Client: My target is a bacterial cupin type-2 domain-containing protein: MDQKRAIIGKAKEVKPLIINNEMTKDVEKRILIGKSNYGAPNFVMRLFTVKPGGYSPRHSHRWEHEIFIVKGKAEVYDGEKYNIVEAGSFIFVPGGIEHQLKNAGDEELEFICVIPTSADEE

The starting minibinder is: KRLYDENRIYEVKLKDTNGKVKSVYVRFLPDDTLKIADLKTNEEKKYGKDDLEILDEKKEGDNVKVYIRLKDPDGKIKDYSIIAPAKKNQ

Predicted starting complex, target first:
């Protein structure tokens, strides 16, 4: 793709993947910027929205996360214990570290999560 | 005895012998059972001892490559590999 100018978009116009399974409750995932939608070569920027009582899986994988809490309050498993964080907090999850984000509040939790493009390959 | 943690949920690329990959959550249980959840479809599957074979485990740095054989309900058998964080030495 031959990009000649910056791409400007709105997150709410990106169709979410809604995730509810044994391990994940009330999560919406939006890939805002990635290889598949704009040819971004290195990073995938994703927006997650988690309803009250919802959570991401408590899991580990070989790639890292860079996370910024946009809105709400999260309970974050850091590999040893849970920590309460709020909007404005950032989290670095090294590869292999078990982690989870749970909505710790009564409003929606929103966070940006950046991963390397290799983590999103299929 | 295993190079990965049992009961831990891993997010991995399930890679077949043709190189095709699918993102899944996997959990290996102590009784030679594997639970797989597909991230895109929310489909969940359980492979018990008669449907799962761990073919090999190879440590690769801080990770382990695990080769598995799965038997689906229709009787088809397929081999896959995954790469997950290795069990910490303690």
């Amino acid at each position: 793709m031959d990009q000649k100018r910056a791409i400007i978009g709105k997150a709410k116009e990106v169709k979410p993947l809604i995730i509810n399974n044994e391990m994940t409750k009330d999560v919406e995932k939006r890939i805002l910027i990635g290889k598949s939608n704009y040819g971004a070569p290195n990073f995938v920027m994703r927006l997650f929205t988690v309803k009250p009582g919802g959570y991401s899986p408590r899991h580990s994988h070989r790639w890292e996360h860079e996370i910024f809490i946009v809105k709400g309050k999260a309970e974050v498993y850091d590999g040893e214990k849970y920590n309460i964080v709020e909007a404005g907090s950032f989290i670095f999850v090294p590869g292999g570290i078990e982690h989870q984000l749970k909505n710790a509040g009564d409003e929606e939790l929103e966070f940006i999560c950046v991963i390397p493009t290799s983590a999103d390959e299929e | 005895k295993r190079l990965y943690d049992e009961n831990r949920i891993y997010e991995v690329k399930l890679k077949d012998t043709n190189g095709k990959v699918k993102s899944v959550y996997v959990r290996f249980l102590p009784d030679d059972t594997l639970k797989i959840a597909d991230l895109k479809t929310n489909e969940e599957k359980k492979y018990g001892k008669d449907d799962l074979e761990i073919l090999d485990e190879k440590k690769e740095g801080d990770n382990v490559k695990v080769y598995i054989r799965l038997k689906d309900p229709d009787g088809k058998i397929k081999d896959y590999s995954i790469i997950a964080p290795a069990k910490k030495n303690q």

How does it sit on the target?

Consultant: Its first strand forms backbone hydrogen bonds with target Ser60 through Ile9 and Glu11. Binder Ile9 and Tyr25 cover a patch made of target Met23, Pro57 and His59, while salt bridges reach target Glu22, Glu98 and Glu122. All the structures and shifts in binding here are computed, not measured.

Client: What does Arg8→Met + Lys13→Leu + Leu39→Gln do for the binder?

Consultant: Predicted binding is stronger, making this the running best. Met8 trades a salt bridge with target Glu98 for packing against that residue and Ser60. Leu13 gives up lysine's hydrogen bonds to the target backbone and lies along Ala119, Asp120 and Glu121, while Gln39 stays peripheral. Nonpolar packing may suit these spots, though no single change can take the credit.

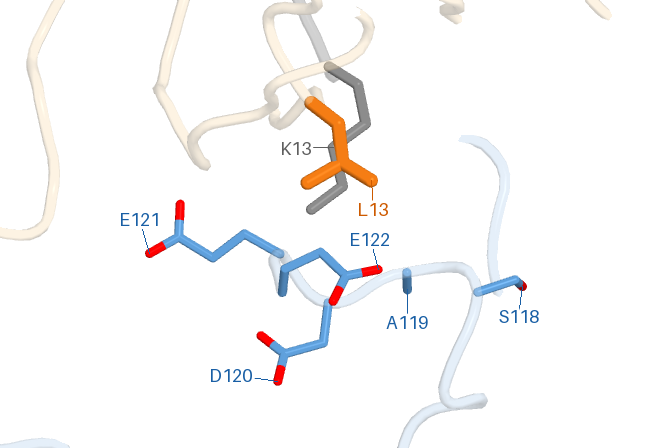
Lys13→Leu beside target Ser118 to Glu122, with the old side chain gray, the new one orange and the target blue. These views use one predicted model apiece and draw its polar contacts as dashes; the text follows the consensus of the predictions, so the two can differ.

Client: Building on that, what about Ile9→Asn + Lys35→Phe + Ile83→Gln?

Consultant: Predicted affinity is far lower, and the binder has no reliable placement. Ile9 normally rests on target Met23, Pro57 and His59, a largely nonpolar surface that probably suits asparagine poorly. Phenylalanine cannot replace Lys35's salt bridge to target Glu22, and the isoleucine lying against target Arg62 is gone too.

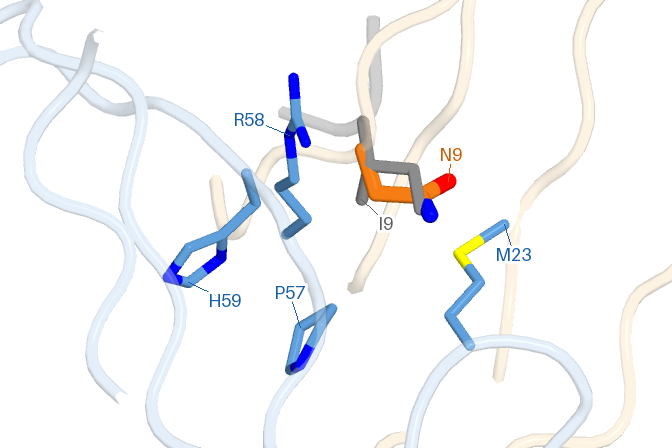
Ile9→Asn overlaid on the earlier pose, near target Met23, Pro57 and His59.

Client: And Glu11→Tyr + Leu13→Arg + Tyr25→Leu?

Consultant: The modelled interaction gets much weaker, with no trustworthy pose to inspect. In the running best, Glu11 fits against target His59, His61 and Trp63, where tyrosine may be too bulky. Arg13 puts a long, charged chain in leucine's place, and Leu25 removes the ring covering target Met23 and Pro57.

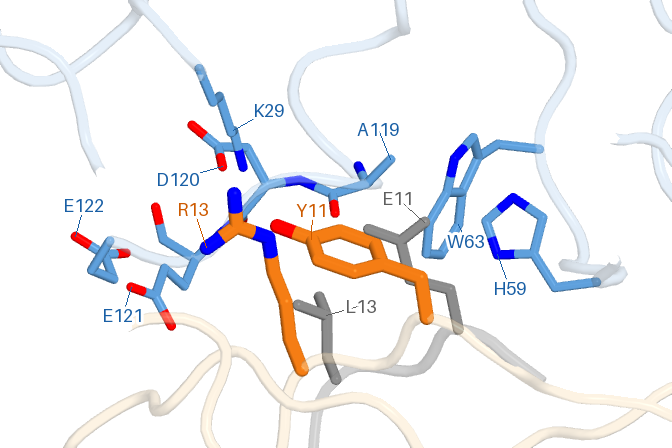
Glu11→Tyr + Leu13→Arg overlaid on the earlier pose, near target His59, Trp63 and Ala119 to Glu122.

Client: How does Val12→Thr + Ser23→Thr + Tyr25→Phe fare?

Consultant: It is predicted to diminish binding sharply. Phe25 still covers target Met23 and Pro57, but binder position 23 loses its backbone hydrogen bond to target Glu121, and Leu13 slips off target Ala119 and Asp120. The hold on the target's tail seems to loosen, though which change causes that is unclear.

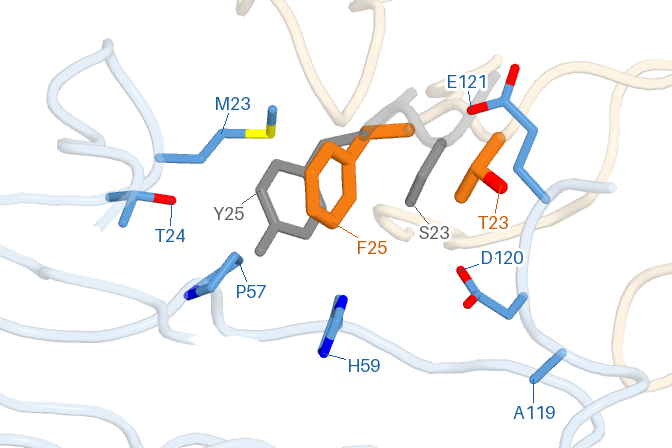
Tyr25→Phe + Ser23→Thr with target Met23, Pro57 and Ala119 to Glu121.

Client: What comes of Lys22→Gln + Glu44→Gln + Asn63→Ser?

Consultant: Predicted binding is much weaker. Gln44 keeps its contacts with target Asn21 and Glu22 and removes a like-charge pairing, while the other two positions hardly meet the target. Elsewhere, links to target Ala119 and Glu121 disappear, as does binder Ala37's contact with target Asn21. The local contacts don't explain so large a drop.

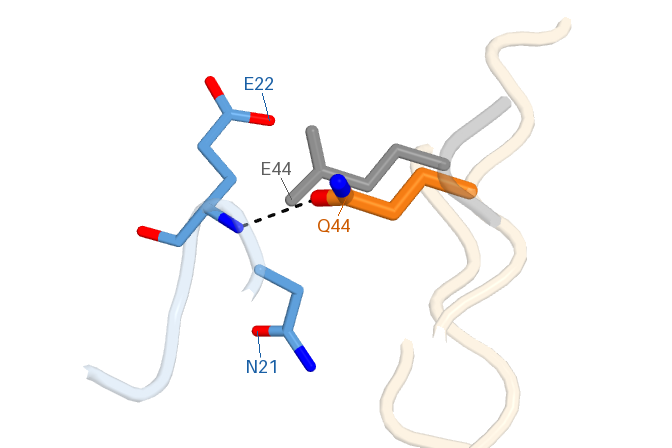
Glu44→Gln beside target Asn21 and Glu22.

Client: What about the round with Tyr25→Phe + Ile83→Glu?

Consultant: Predicted affinity is essentially unchanged, so the running best stays. Phe25 keeps the packing on target Met23 and Pro57, suggesting that the hydroxyl is dispensable. Glu83 adds a salt bridge to target Arg62 without evident gain, perhaps because pulling the charges out of water offsets their attraction.

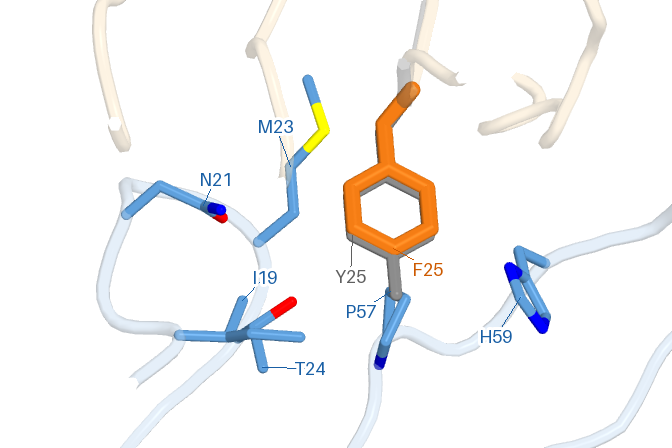
Tyr25→Phe among target Met23, Thr24, Pro57 and His59.

Client: And Tyr25→Phe + Glu44→Thr?

Consultant: The modelled interaction gets stronger, and both changes carry forward. Thr44 touches target Glu22 without bringing a negative charge beside it. Phe25 settles against target Pro57 and His59, Ala37 meets target Met23, and Gln39 reaches target Ile19. Since the previous pair also has Phe25, Thr44 is the likelier contributor. Its small size may matter along with its neutrality, because Gln44 also removes the charge, in a combination that loses.

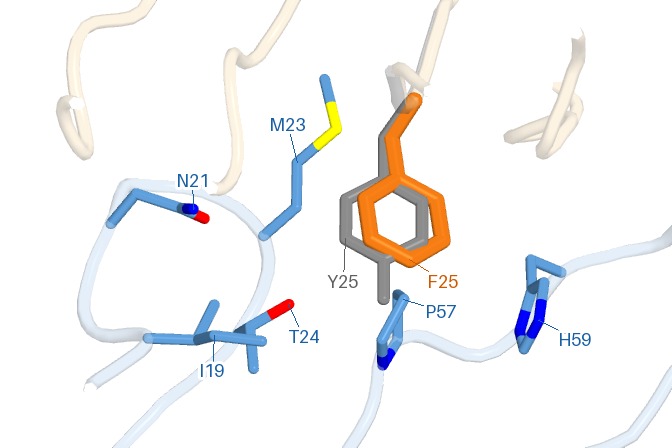
Tyr25→Phe with target Ile19, Met23, Pro57 and His59.

Client: What happens with Tyr4→Phe + Arg27→Glu + Ala37→Val?

Consultant: Predicted binding is far weaker, and no dependable complex emerges. Tyr4 has no lasting target contact, whereas Arg27 grazes target Met23 and Ala37 rests against it. Glu27 could be repelled by nearby target Glu22, the arginine's salt-bridge partner in the starting design, but this round doesn't isolate it.

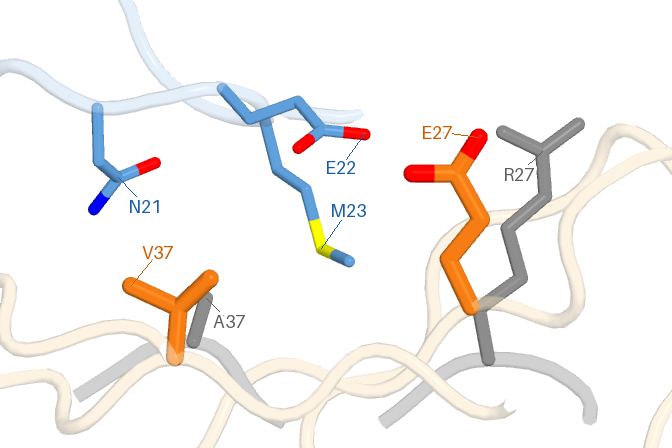
Ala37→Val + Arg27→Glu overlaid on the earlier pose, beside target Asn21, Glu22 and Met23.

Client: How about Lys22→Ser + Ser23→Thr + Ala37→Val?

Consultant: This set is predicted to boost binding and becomes the running best. Val37 spans target Asn21, Glu22 and Met23, where alanine reaches only Met23. Thr23 hydrogen-bonds to target Glu122 through both backbone and side chain. Binder Val21 and Lys40 also engage that glutamate, though Ser22 only brushes it. Thr23 and Val37 both appear in earlier losing sets, so a poor combination needn't condemn each member.

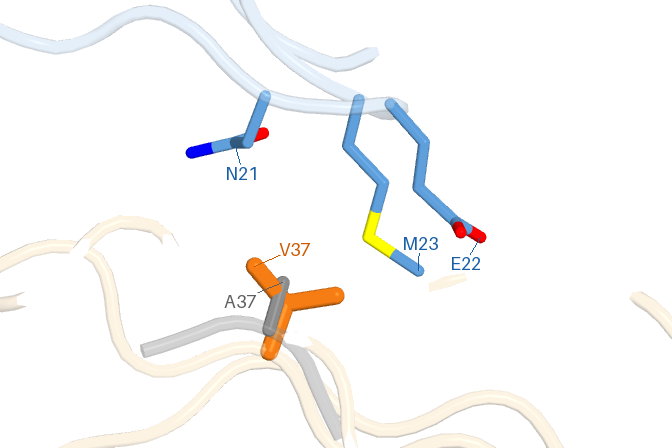
Ala37→Val beside target Asn21, Glu22 and Met23.

Client: Where does Phe25→Leu + Lys40→Arg + Pro85→Lys lead?

Consultant: To much lower predicted affinity. Leu25 retains target Met23 and Pro57 but loses His59. Lys85 exchanges proline's packing across target Ser60, His61, Arg62 and Gly96 for a hydrogen bond to the Gly96 backbone. Arg40 preserves the bridge to target Glu122, so losing the two rings is a plausible cause.

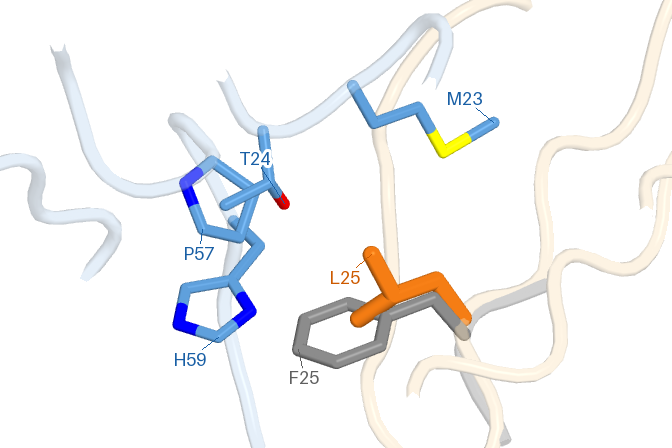
Phe25→Leu among target Met23, Thr24, Pro57 and His59.

Client: What of Val12→Ile + Lys35→Ile + Lys40→Gly?

Consultant: The modelled interaction gets far weaker. Removing the lysines breaks the salt bridges to target Glu22 and Glu122, and hydrogen bonds from binder Thr44 and the Thr23 backbone to those glutamates go too. Ile12, like valine, only skims target Trp63. The positive charges probably help secure both acidic sites.

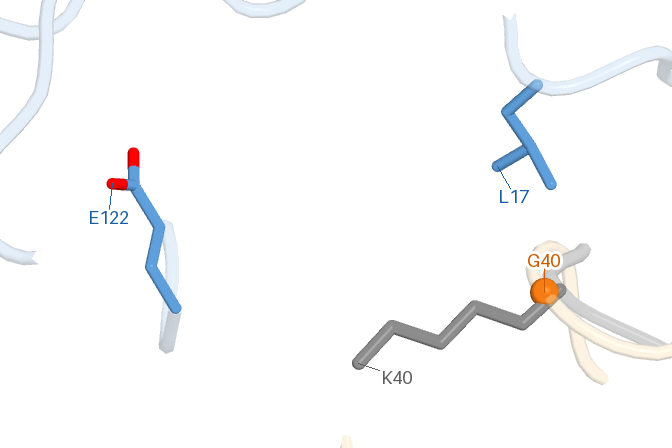
Lys40→Gly with target Leu17 and Glu122.

Client: And Glu11→Gln + Gln39→Asp + Asn42→Ile?

Consultant: Predicted binding is much weaker, with the binder's position left uncertain. Asn42 ordinarily hydrogen-bonds to target Asn21 and the backbone of Ile18 and Asn20, which isoleucine's side chain cannot do. The shorter Asp39 may miss target Ile19 and Thr24, and Gln11 removes a charge beside target His61. Any of these could contribute.

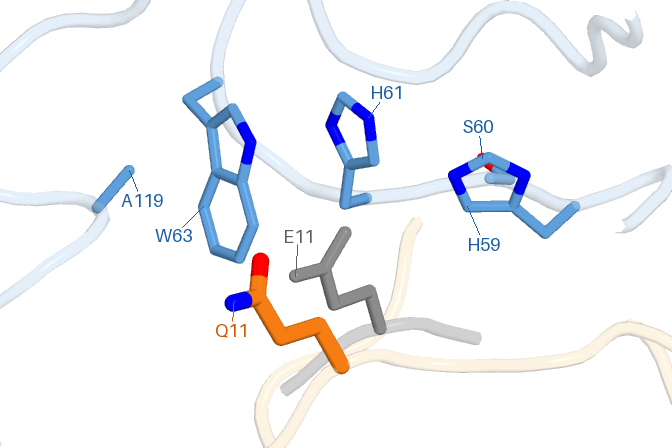
Glu11→Gln overlaid on the earlier pose, near target His59, Ser60, His61 and Trp63.

Client: How does Glu11→Ile + Leu13→Thr + Val21→Thr compare?

Consultant: Predicted affinity is far lower. Ile11 packs against the target's histidines and Trp63, but its backbone hydrogen bond to target Ser60 is missing. Thr13 finds target Asp120, while Thr21 lets go of the tail and Lys40 loses target Glu122. The new contacts apparently cannot make up for those anchors.

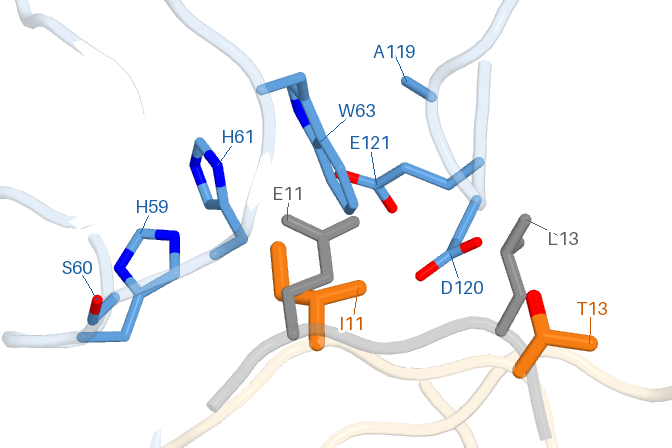
Glu11→Ile + Leu13→Thr with target His59 to His61, Trp63 and Ala119 to Glu121.

Client: What does Tyr10→Thr + Arg27→Tyr + Gln39→Ile give?

Consultant: Much weaker predicted binding, without a credible bound arrangement. The set removes the Tyr10 ring lying against target Ser60 and the Gln39 amide that hydrogen-bonds to target Thr24. It also drops Arg27's positive charge near an acidic surface. Their separate effects remain unknown.

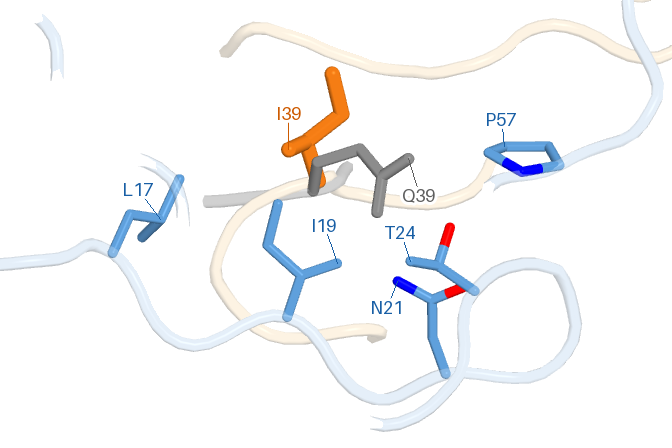
Gln39→Ile overlaid on the earlier pose, near target Leu17, Ile19 and Thr24.

Client: What about Glu11→Asn + Val37→Leu + Lys40→Arg?

Consultant: These are predicted to diminish binding greatly. Asn11 keeps glutamate's contacts, but Leu37 loses target Glu22, and here Arg40 has no stable partner. Lys35's salt bridge also breaks, and Asn42 loses target Ile18 and Ile19. The larger leucine may nudge the binder away from this stretch.

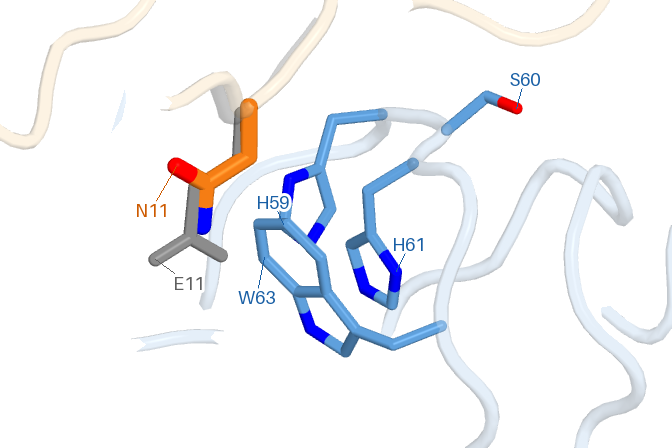
Glu11→Asn beside target His59, Ser60, His61 and Trp63.

Client: And Val12→Ala + Thr23→Leu + Asn63→Gln?

Consultant: The modelled interaction gets much weaker, and the binder cannot be placed with confidence. Leu23 lacks the hydroxyl that bonds to target Glu122. Binder Val12 and Asn63 make only glancing contact, although alanine favors strands less than valine does and might unsettle the one that pairs with the target.

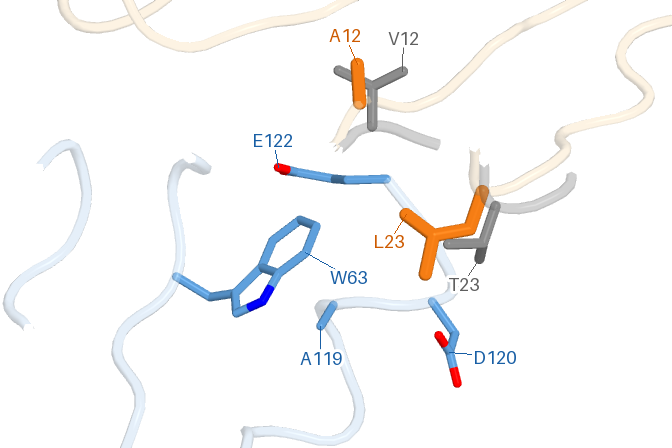
Thr23→Leu + Val12→Ala overlaid on the earlier pose, near target Trp63, Ala119, Asp120 and Glu122.

Client: Which design is best overall?

Consultant: The one carrying Arg8→Met + Lys13→Leu + Lys22→Ser + Ser23→Thr + Tyr25→Phe + Ala37→Val + Leu39→Gln + Glu44→Thr. Its predicted binding is far stronger than the starting design's, and its interface is modelled with confidence.

Its sequence is: KRLYDENMIYEVLLKDTNGKVSTVFVRFLPDDTLKIVDQKTNETKKYGKDDLEILDEKKEGDNVKVYIRLKDPDGKIKDYSIIAPAKKNQ

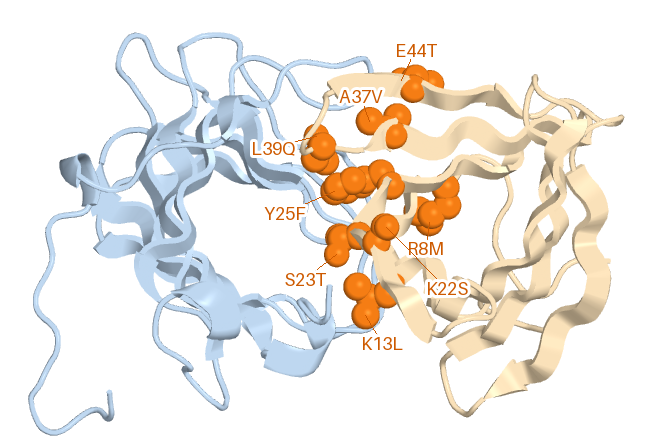
The final complex, with the target pale blue, the binder pale orange and side chains that differ from the start as orange spheres.

Client: So what does this target want from a binder?

Consultant: The predictions favor a strand whose backbone pairs with target Ser60 through Ile9 and Glu11, flanked by nonpolar Met8 and Leu13. They favor covering the target's Met23, Pro57 and His59 patch with Ile9, an aromatic ring at position 25 and a compact Val37, while Pro85 lies against target Ser60 to Arg62.

Around that core, they favor Lys35 and neutral Thr44 at target Glu22, Lys40 and Thr23 at target Glu122, and the amides of Gln39 and Asn42 along target Ile18 to Thr24. They disfavor sets that remove those lysines or hydrogen bonds, put leucine at 25 or asparagine at 9, or replace Glu11 or Val12. Since every round combines changes, these preferences are inferences about residues working together.